The target was a DUF4760 domain-containing protein from Halopelagius, possibly represented here by a single domain.

Target sequence: MFDIQPTLMGSLLTASASLFGALVGAIVPQQIRVRNRRKNLRLALRSEINQIFLHELHVDVLAEFTEAGNLSQLLPTAVYHANAGQIGQLSSDEIEAIVTVYSKIDSITLYFERTSHEELSWEYLDKFSADFEEAHSKAIAEIDKRL

Starting design, a 94-residue minibinder: MRREITLDEALESAERMSRILRRSDRQGFSPQGKEVVHQALVILLRRIQRKMRRDNPDVPEIDIDSLNMEEALEVHRAYRRALRRERRRERRRR

In silico complex, binder last:
């Protein structure tokens, strides 16, 4: 009885320390993996969005790309579509800004699919370019705040 | 009906494309992304050459579509230098 009391206290302390170590050892690596996945997703999306320079093109150049059938080369979306199920891991402001960029890409793609070159509205294209610049800048800024 | 791109507009857009192309490796552009910027620059240089030759037939006609990325950047710089020299000469005549 007497020797069991000190041994029981030591066993409880050892068990408590072992349980704490196991919990920390499981939780910390998981939190690092989640943070790294978010960081990698942010870097991948930033890189794709950064390669979309539609707002930097004169509308006359943009129209020449569409005549040549090269519009998809201006508008890479593969990273966004491959990661659509994971976008929800980002902050709500990032999600809104990123989705807005890719929604505008879909809109301009559809516009060029439905509109012949001679029927293009240059007023629409100028407004689209300005609106896209705003959306593009917002998305890069929201991502950069969190990298 | 939209008016044709002006020489100054084409030069400004070509400067933006050249800046993007020069920074592209640092900014992590893929080879496809760099090629798109290169194609945009080639389109603009073609327009600039046409406009410069309209005003001065002594401007050489080069095959803009055959330029690689480094050649396109060099041609853009050459056009900018030539136009700055011509503008200085015009001011001296006044």
């Amino acid at each position: 009885m007497f020797d069991i009391q000190p041994t029981l206290m030591g066993s409880l302390l050892t068990a408590s320390a072992s349980l704490f170590g196991a919990l920390v050892g499981a939780i910390v690596p998981q939190q690092i993996r989640v943070r790294n996945r978010r960081k990698n997703l942010r870097l991948a999306l930033r890189s794709e969005i950064n390669q979309i320079f539609l707002h930097e093109l004169h509308v006359d150049v943009l129209a020449e790309f569409t005549e040549a059938g090269n519009l998809s080369q201006l508008l890479p979306t593969a990273v966004y579509h491959a990661n659509a199920g994971q976008i929800g891991q980002l902050s709500s402001d990032e999600i809104e800004a990123i989705v807005t960029v890719y929604s505008k890409i879909d809109s301009i793609t559809l516009y060029f699919e439905r509109t012949s070159h001679e029927e293009l509205s240059w007023e629409y294209l100028d407004k689209f370019s300005a609106d896209f610049e705003e959306a593009h800048s917002k998305a890069i800024a929201e991502i950069d705040k969190r990298l | 009906m939209r008016r044709e791109i002006t020489l100054d507009e084409a030069l400004e857009s070509a400067e933006r494309m050249s800046r993007i192309l020069r920074r592209s490796d640092r900014q992590g552009f893929s080879p496809q992304g760099k090629e798109v910027v290169h194609q945009a620059l080639v389109i603009l240089l073609r327009r600039i050459q046409r406009k410069m030759r309209r005003d001065n037939p002594d401007v050489p006609e080069i095959d803009i579509d055959s330029l690689n990325m480094e050649e396109a950047l060099e041609v853009h710089r050459a056009y900018r230098r030539a136009l700055r020299r011509e503008r200085r000469r015009e001011r001296r005549r006044r």

The site was largely helical. It combined the target's hydrophobic Phe53, Leu57, Val61, Phe65 and Leu74 with acidic Glu56, Asp60 and Glu64 and polar residues such as Gln51 and His58. The binder met it with two helices and adjoining loops. All structures and changes in binding described here were predicted, not measured. Each variant was made from the best design so far, the incumbent, and compared with it.

The first variant carried Q32H in helix 2, where the binder's Gln32 only grazed the target's Gln73. The substitution was predicted to be neutral and was not kept. His32 made no steady contact, which suggested that this position contributed little.

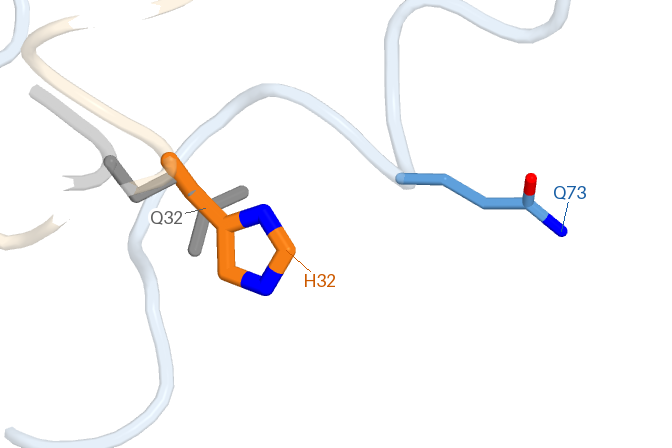
Q32H beside the target's Gln73, with the old side chain gray, the new one orange and target residues blue, as in all close-ups. Each close-up shows one of several predicted models, with close polar atoms joined by dashes; the description keeps to bonds found in a majority of the models.

V36T and R47K were tested together in helix 2. Val36 had packed against the target's Phe53, Phe65, Gln73 and Leu74, while Arg47 formed salt bridges with its Asp60 and Glu64. The pair ranked far higher and became the incumbent. Thr36 kept the same partners, Lys47 retained the bridges and also packed on Glu64, and the backbone of binder Gly28 gained a hydrogen bond to target Ser47. Threonine may have suited a partly polar patch while preserving valine's branched shape, but neither substitution was isolated.

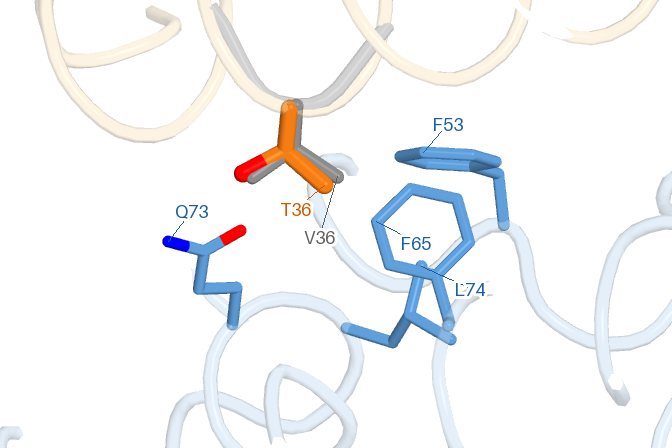
V36T among the target's Phe53, Phe65, Gln73 and Leu74.

The next variant combined F29L, the reversion T36V and L44P. The loop residue Phe29 had rested on the target's Asn50 and Gln51, Thr36 on the patch just described, and Leu44 on Val61. The combination was predicted to be highly deleterious, and no reliable binding arrangement emerged. Proline probably disrupted helix 2, although the other substitutions could have contributed.

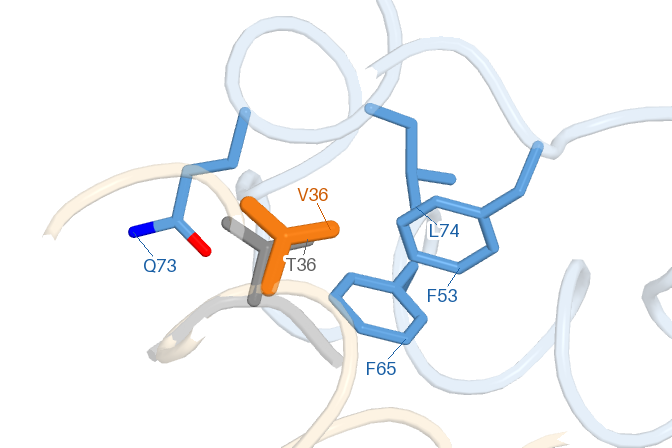
T36V, with the variant laid onto the earlier design's pose, near the target's Phe53, Phe65, Gln73 and Leu74.

R3L, L44A and R46M followed. In the N-terminal loop, Arg3 had brushed the target's His58, Val59, Asp60, Trp122 and Asp126. In helix 2, Leu44 packed on target Val61 and Arg46 paired with Glu64. This variant ranked far lower and could not be placed on the target with confidence. Shortening Leu44 and removing positive charges near an acidic surface were both plausible causes.

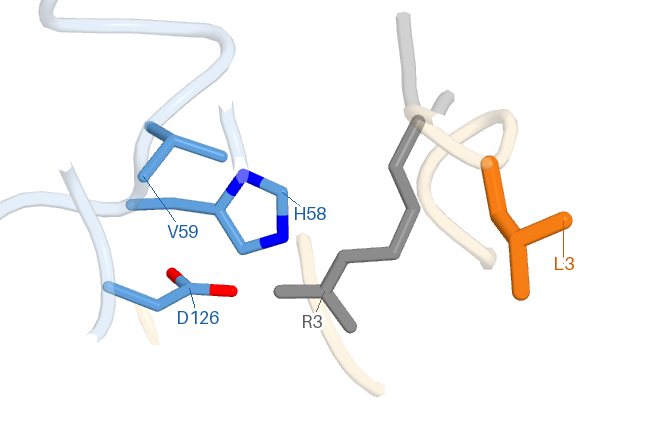
R3L, with the variant laid onto the earlier design's pose, near the target's His58, Val59 and Asp126.

S13I and I20R in helix 1 were combined with E35Q in helix 2. Ser13 had barely reached the target's Glu56 and His58, Ile20 packed on its Phe53 and Glu56, and Glu35 had no steady partner. The set was expected to help and became the incumbent. Ile13 packed on His58, and Gln35 remained out of contact. Arg20 still lay against Phe53 but added a salt bridge to Glu56 and a hydrogen bond to the backbone of target Asn50. Its long, charged side chain seemed well matched to this boundary between aromatic and acidic residues, though credit belonged to the set. The gain came despite binder Glu9 and Arg16 losing hydrogen bonds to the target.

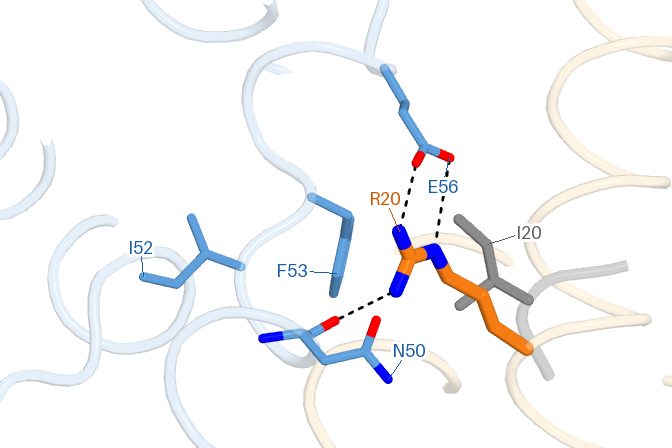
I20R with the target's Asn50, Ile52, Phe53 and Glu56.

Another variant carried R3K, Q27E and A40E. Arg3 had lightly touched target His58, Gln27 in helix 1 had skimmed Ser47 and Asn50, and Ala40 in helix 2 sat against Phe53 and Phe65. The predicted effect was strongly harmful. Lys3 and Glu27 stayed peripheral, but Glu40 lay among the target's Phe53, Leu57 and Phe65, and binder Ile13, Met17 and Thr36 each lost packing. Burying a carboxylate in hydrophobic surroundings was the likeliest cost.

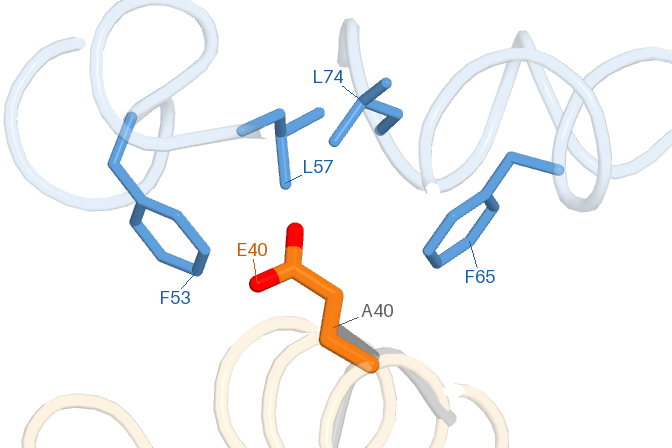
A40E among the target's Phe53, Leu57, Phe65 and Leu74.

M1P, I13M and K47L were then introduced together. The terminal Met1 had grazed the target's Trp122, Ile13 packed on His58, and Lys47 made packing contacts and salt bridges with Asp60 and Glu64. The variant ranked lower. Pro1 had no steady contact, and Met13 reached target Leu57 as well as His58, but Leu47 merely brushed Val61. Loss of the salt bridges probably outweighed any added packing.

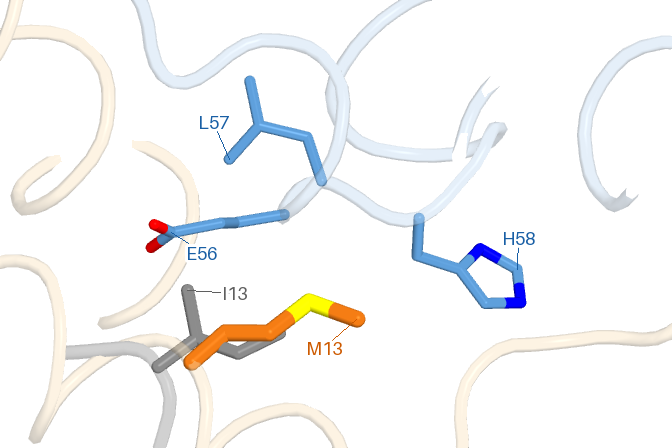
I13M beside the target's Glu56, Leu57 and His58.

M17F, T36L and A40D altered both helices. Met17 had packed on the target's Phe53, Glu56 and Leu57, Thr36 on Phe53, Gln73 and Leu74, and Ala40 on Phe53 and Phe65. Together they were expected to hurt severely, and the model yielded no dependable complex. Larger residues may have crowded Phe53, while Asp40 would again have placed an acid against hydrophobic surface.

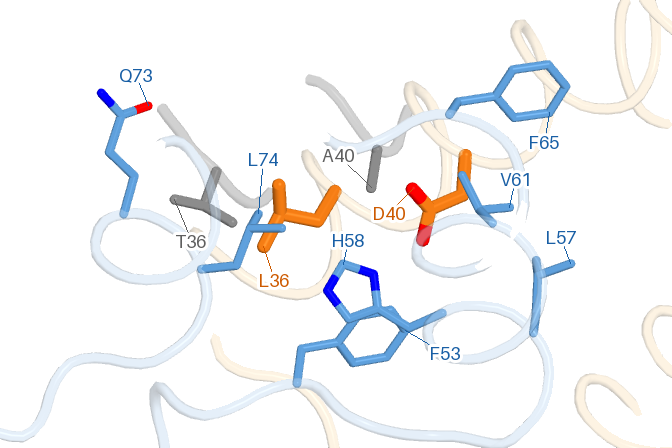
A40D and T36L, with the target's Phe53, Leu57, His58, Val61, Phe65, Gln73 and Leu74.

I5L was paired with Q27M. The loop residue Ile5 had packed on the target's His58 and Asp60, with a backbone hydrogen bond to the latter, and Gln27 had only skimmed Ser47 and Asn50. The pair was predicted to be harmless but offered no advantage, so the incumbent stood. Leu5 preserved the isoleucine's contacts, as might be expected of a similar aliphatic residue. Met27 packed on Asn50, and binder Met1 and Arg3 gained backbone hydrogen bonds, but Lys47 lost its bridge to Asp60, perhaps offsetting these gains.

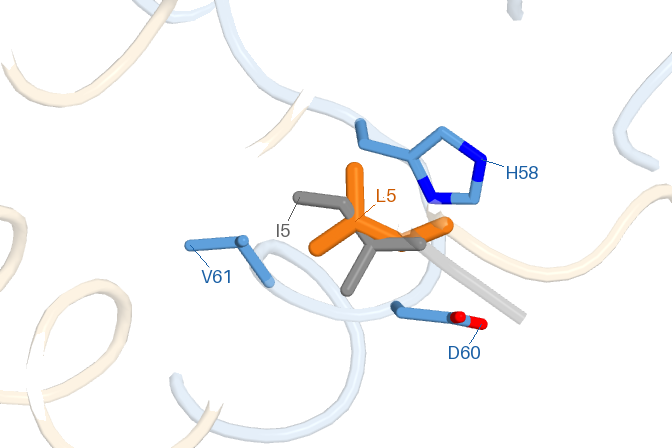
I5L next to the target's His58, Asp60 and Val61.

The next substitutions were Q27S, V37M and A40M. Gln27 had lain at the edge of the site, Val37 in helix 2 against target Phe53, and Ala40 against Phe53 and Phe65. This design ranked far below the incumbent. Ser27 barely reached target Asn50 and Met37 stayed on Phe53, whereas Met40 contacted Leu57 and Phe65 but not Phe53. Binder Met17 lost Leu57, and Ser30 lost its backbone hydrogen bond to target Gln51. The added bulk may have displaced the binder, suggesting that hydrophobicity alone was insufficient here.

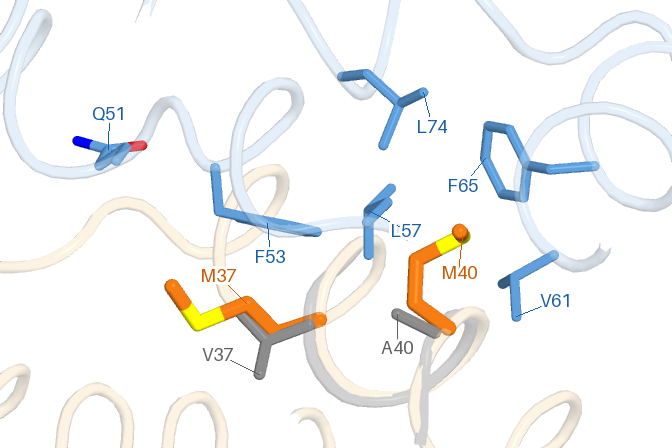
A40M and V37M, with the target's Gln51, Phe53, Leu57, Val61, Phe65 and Leu74.

Q39M was tested alone, replacing a helix 2 glutamine that packed on the target's Phe65 and Asn70. Its predicted effect was neutral, and it was not retained. Met39 kept both partners, so side-chain length apparently mattered more here than the amide.

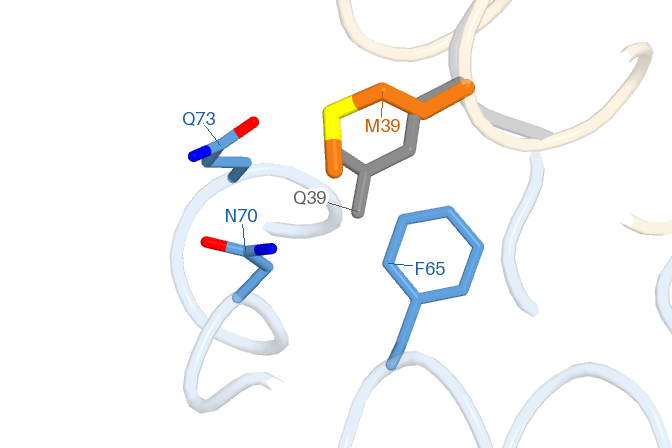
Q39M near the target's Phe65, Asn70 and Gln73.

I43D replaced a helix 2 isoleucine in contact with the target's Val61, Glu64 and Phe65. It was predicted to be deleterious. Asp43 lost Val61 and Phe65 and sat close to the like charge of Glu64, so poorer hydrophobic packing and repulsion probably both contributed.

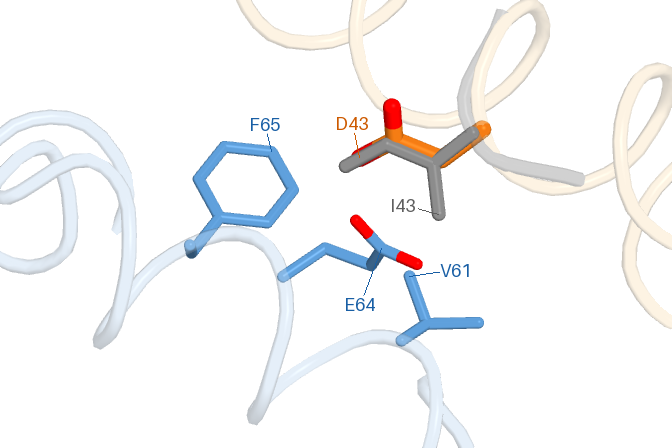
I43D against the target's Val61, Glu64 and Phe65.

E4G, R20L and I43L came next. The loop residue Glu4 had grazed the target's His58 and Asp60, Arg20 engaged Asn50, Phe53 and Glu56, and Ile43 packed on Val61, Glu64 and Phe65. The variant ranked much lower. Gly4 remained marginal, Leu20 kept only Phe53, and Leu43 no longer reached Val61. Losing the arginine's polar interactions was a likely cause, although isoleucine's shape or greater loop flexibility may also have mattered.

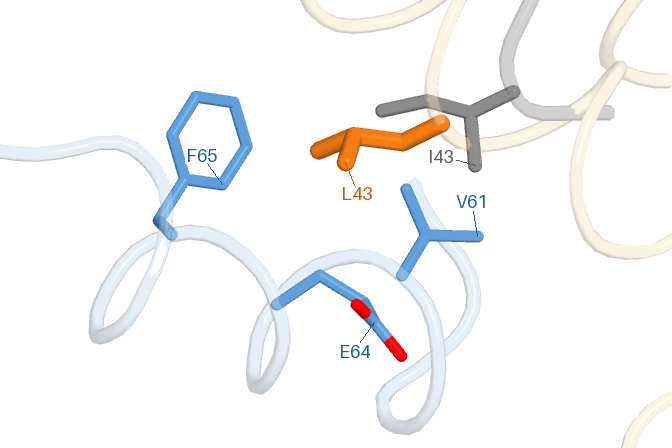
I43L against the target's Val61, Glu64 and Phe65.

M1P was then examined alone, again replacing the methionine that grazed target Trp122. It was predicted to be beneficial and became the incumbent. Pro1 only brushed the target's Leu120 and Trp122, so the contacts did not explain the gain. The result suggested that the earlier decline with M1P had come from I13M, K47L or both.

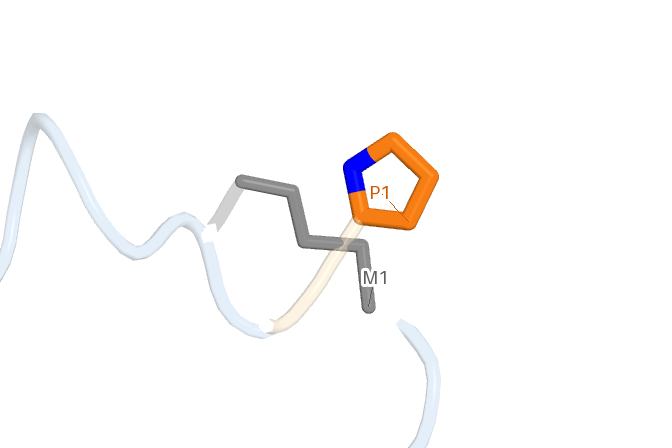
M1P, with the old binder laid onto the new pose and no target residue close enough to be drawn.

E4R and I5Q changed neighboring loop positions. Glu4 had lightly touched the target's His58 and Asp60, while Ile5 packed on both and hydrogen-bonded to Asp60 through its backbone. The pair was expected to hurt substantially. Arg4 found no steady partner, and Gln5 packed on target Val59 instead, without the backbone bond. Binder Met17, Thr36 and Ala40 also lost packing, consistent with the loss of an aliphatic anchor having shifted the interface.

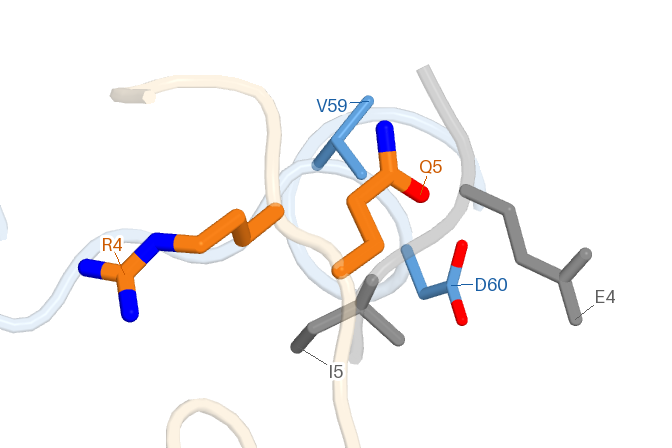
E4R and I5Q, with the old binder laid onto the new pose, near the target's Val59 and Asp60.

The best design overall carried M1P, S13I, I20R, E35Q, V36T and R47K. It ranked far higher than the start, and its interface was predicted with confidence.

Final design: PRREITLDEALEIAERMSRRLRRSDRQGFSPQGKQTVHQALVILLRKIQRKMRRDNPDVPEIDIDSLNMEEALEVHRAYRRALRRERRRERRRR

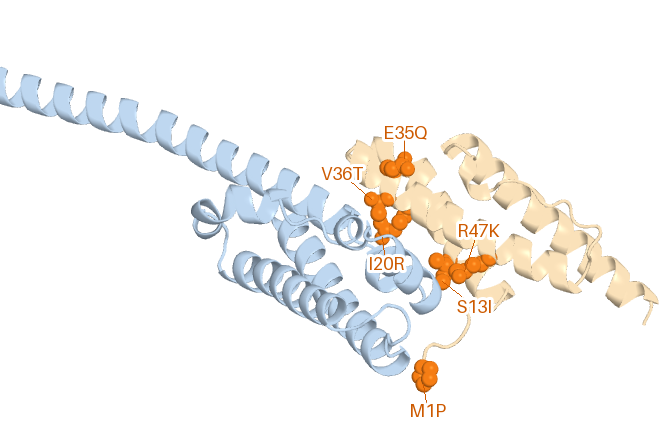
The final complex, with the target pale blue, the binder pale orange and side chains that differ from the start as orange spheres.

The predictions favored a closely fitted, mostly hydrophobic center bordered by positive charge, although many preferences were inferred from combined substitutions. Around the target's Phe53, Leu57 and Phe65, they favored the binder's Met17 and the compact Thr36, Val37 and Ala40. Ile43 and Leu44 covered target Val61, while aliphatic residues at binder positions 5 and 13 lay against His58, and Phe29 and Ser30 engaged Gln51. The acidic border was matched by Arg20 opposite target Glu56, and by Arg46 and Lys47 near Glu64 and Asp60. Binder positions 32 and 39 tolerated the replacements tried, and proline was preferred at position 1 for reasons that remained unclear. The predictions argued against acids at positions 40 and 43, added bulk around target Phe53, proline or alanine at position 44, glutamine at position 5, and hydrophobic replacements for the basic residues facing the target's carboxylates.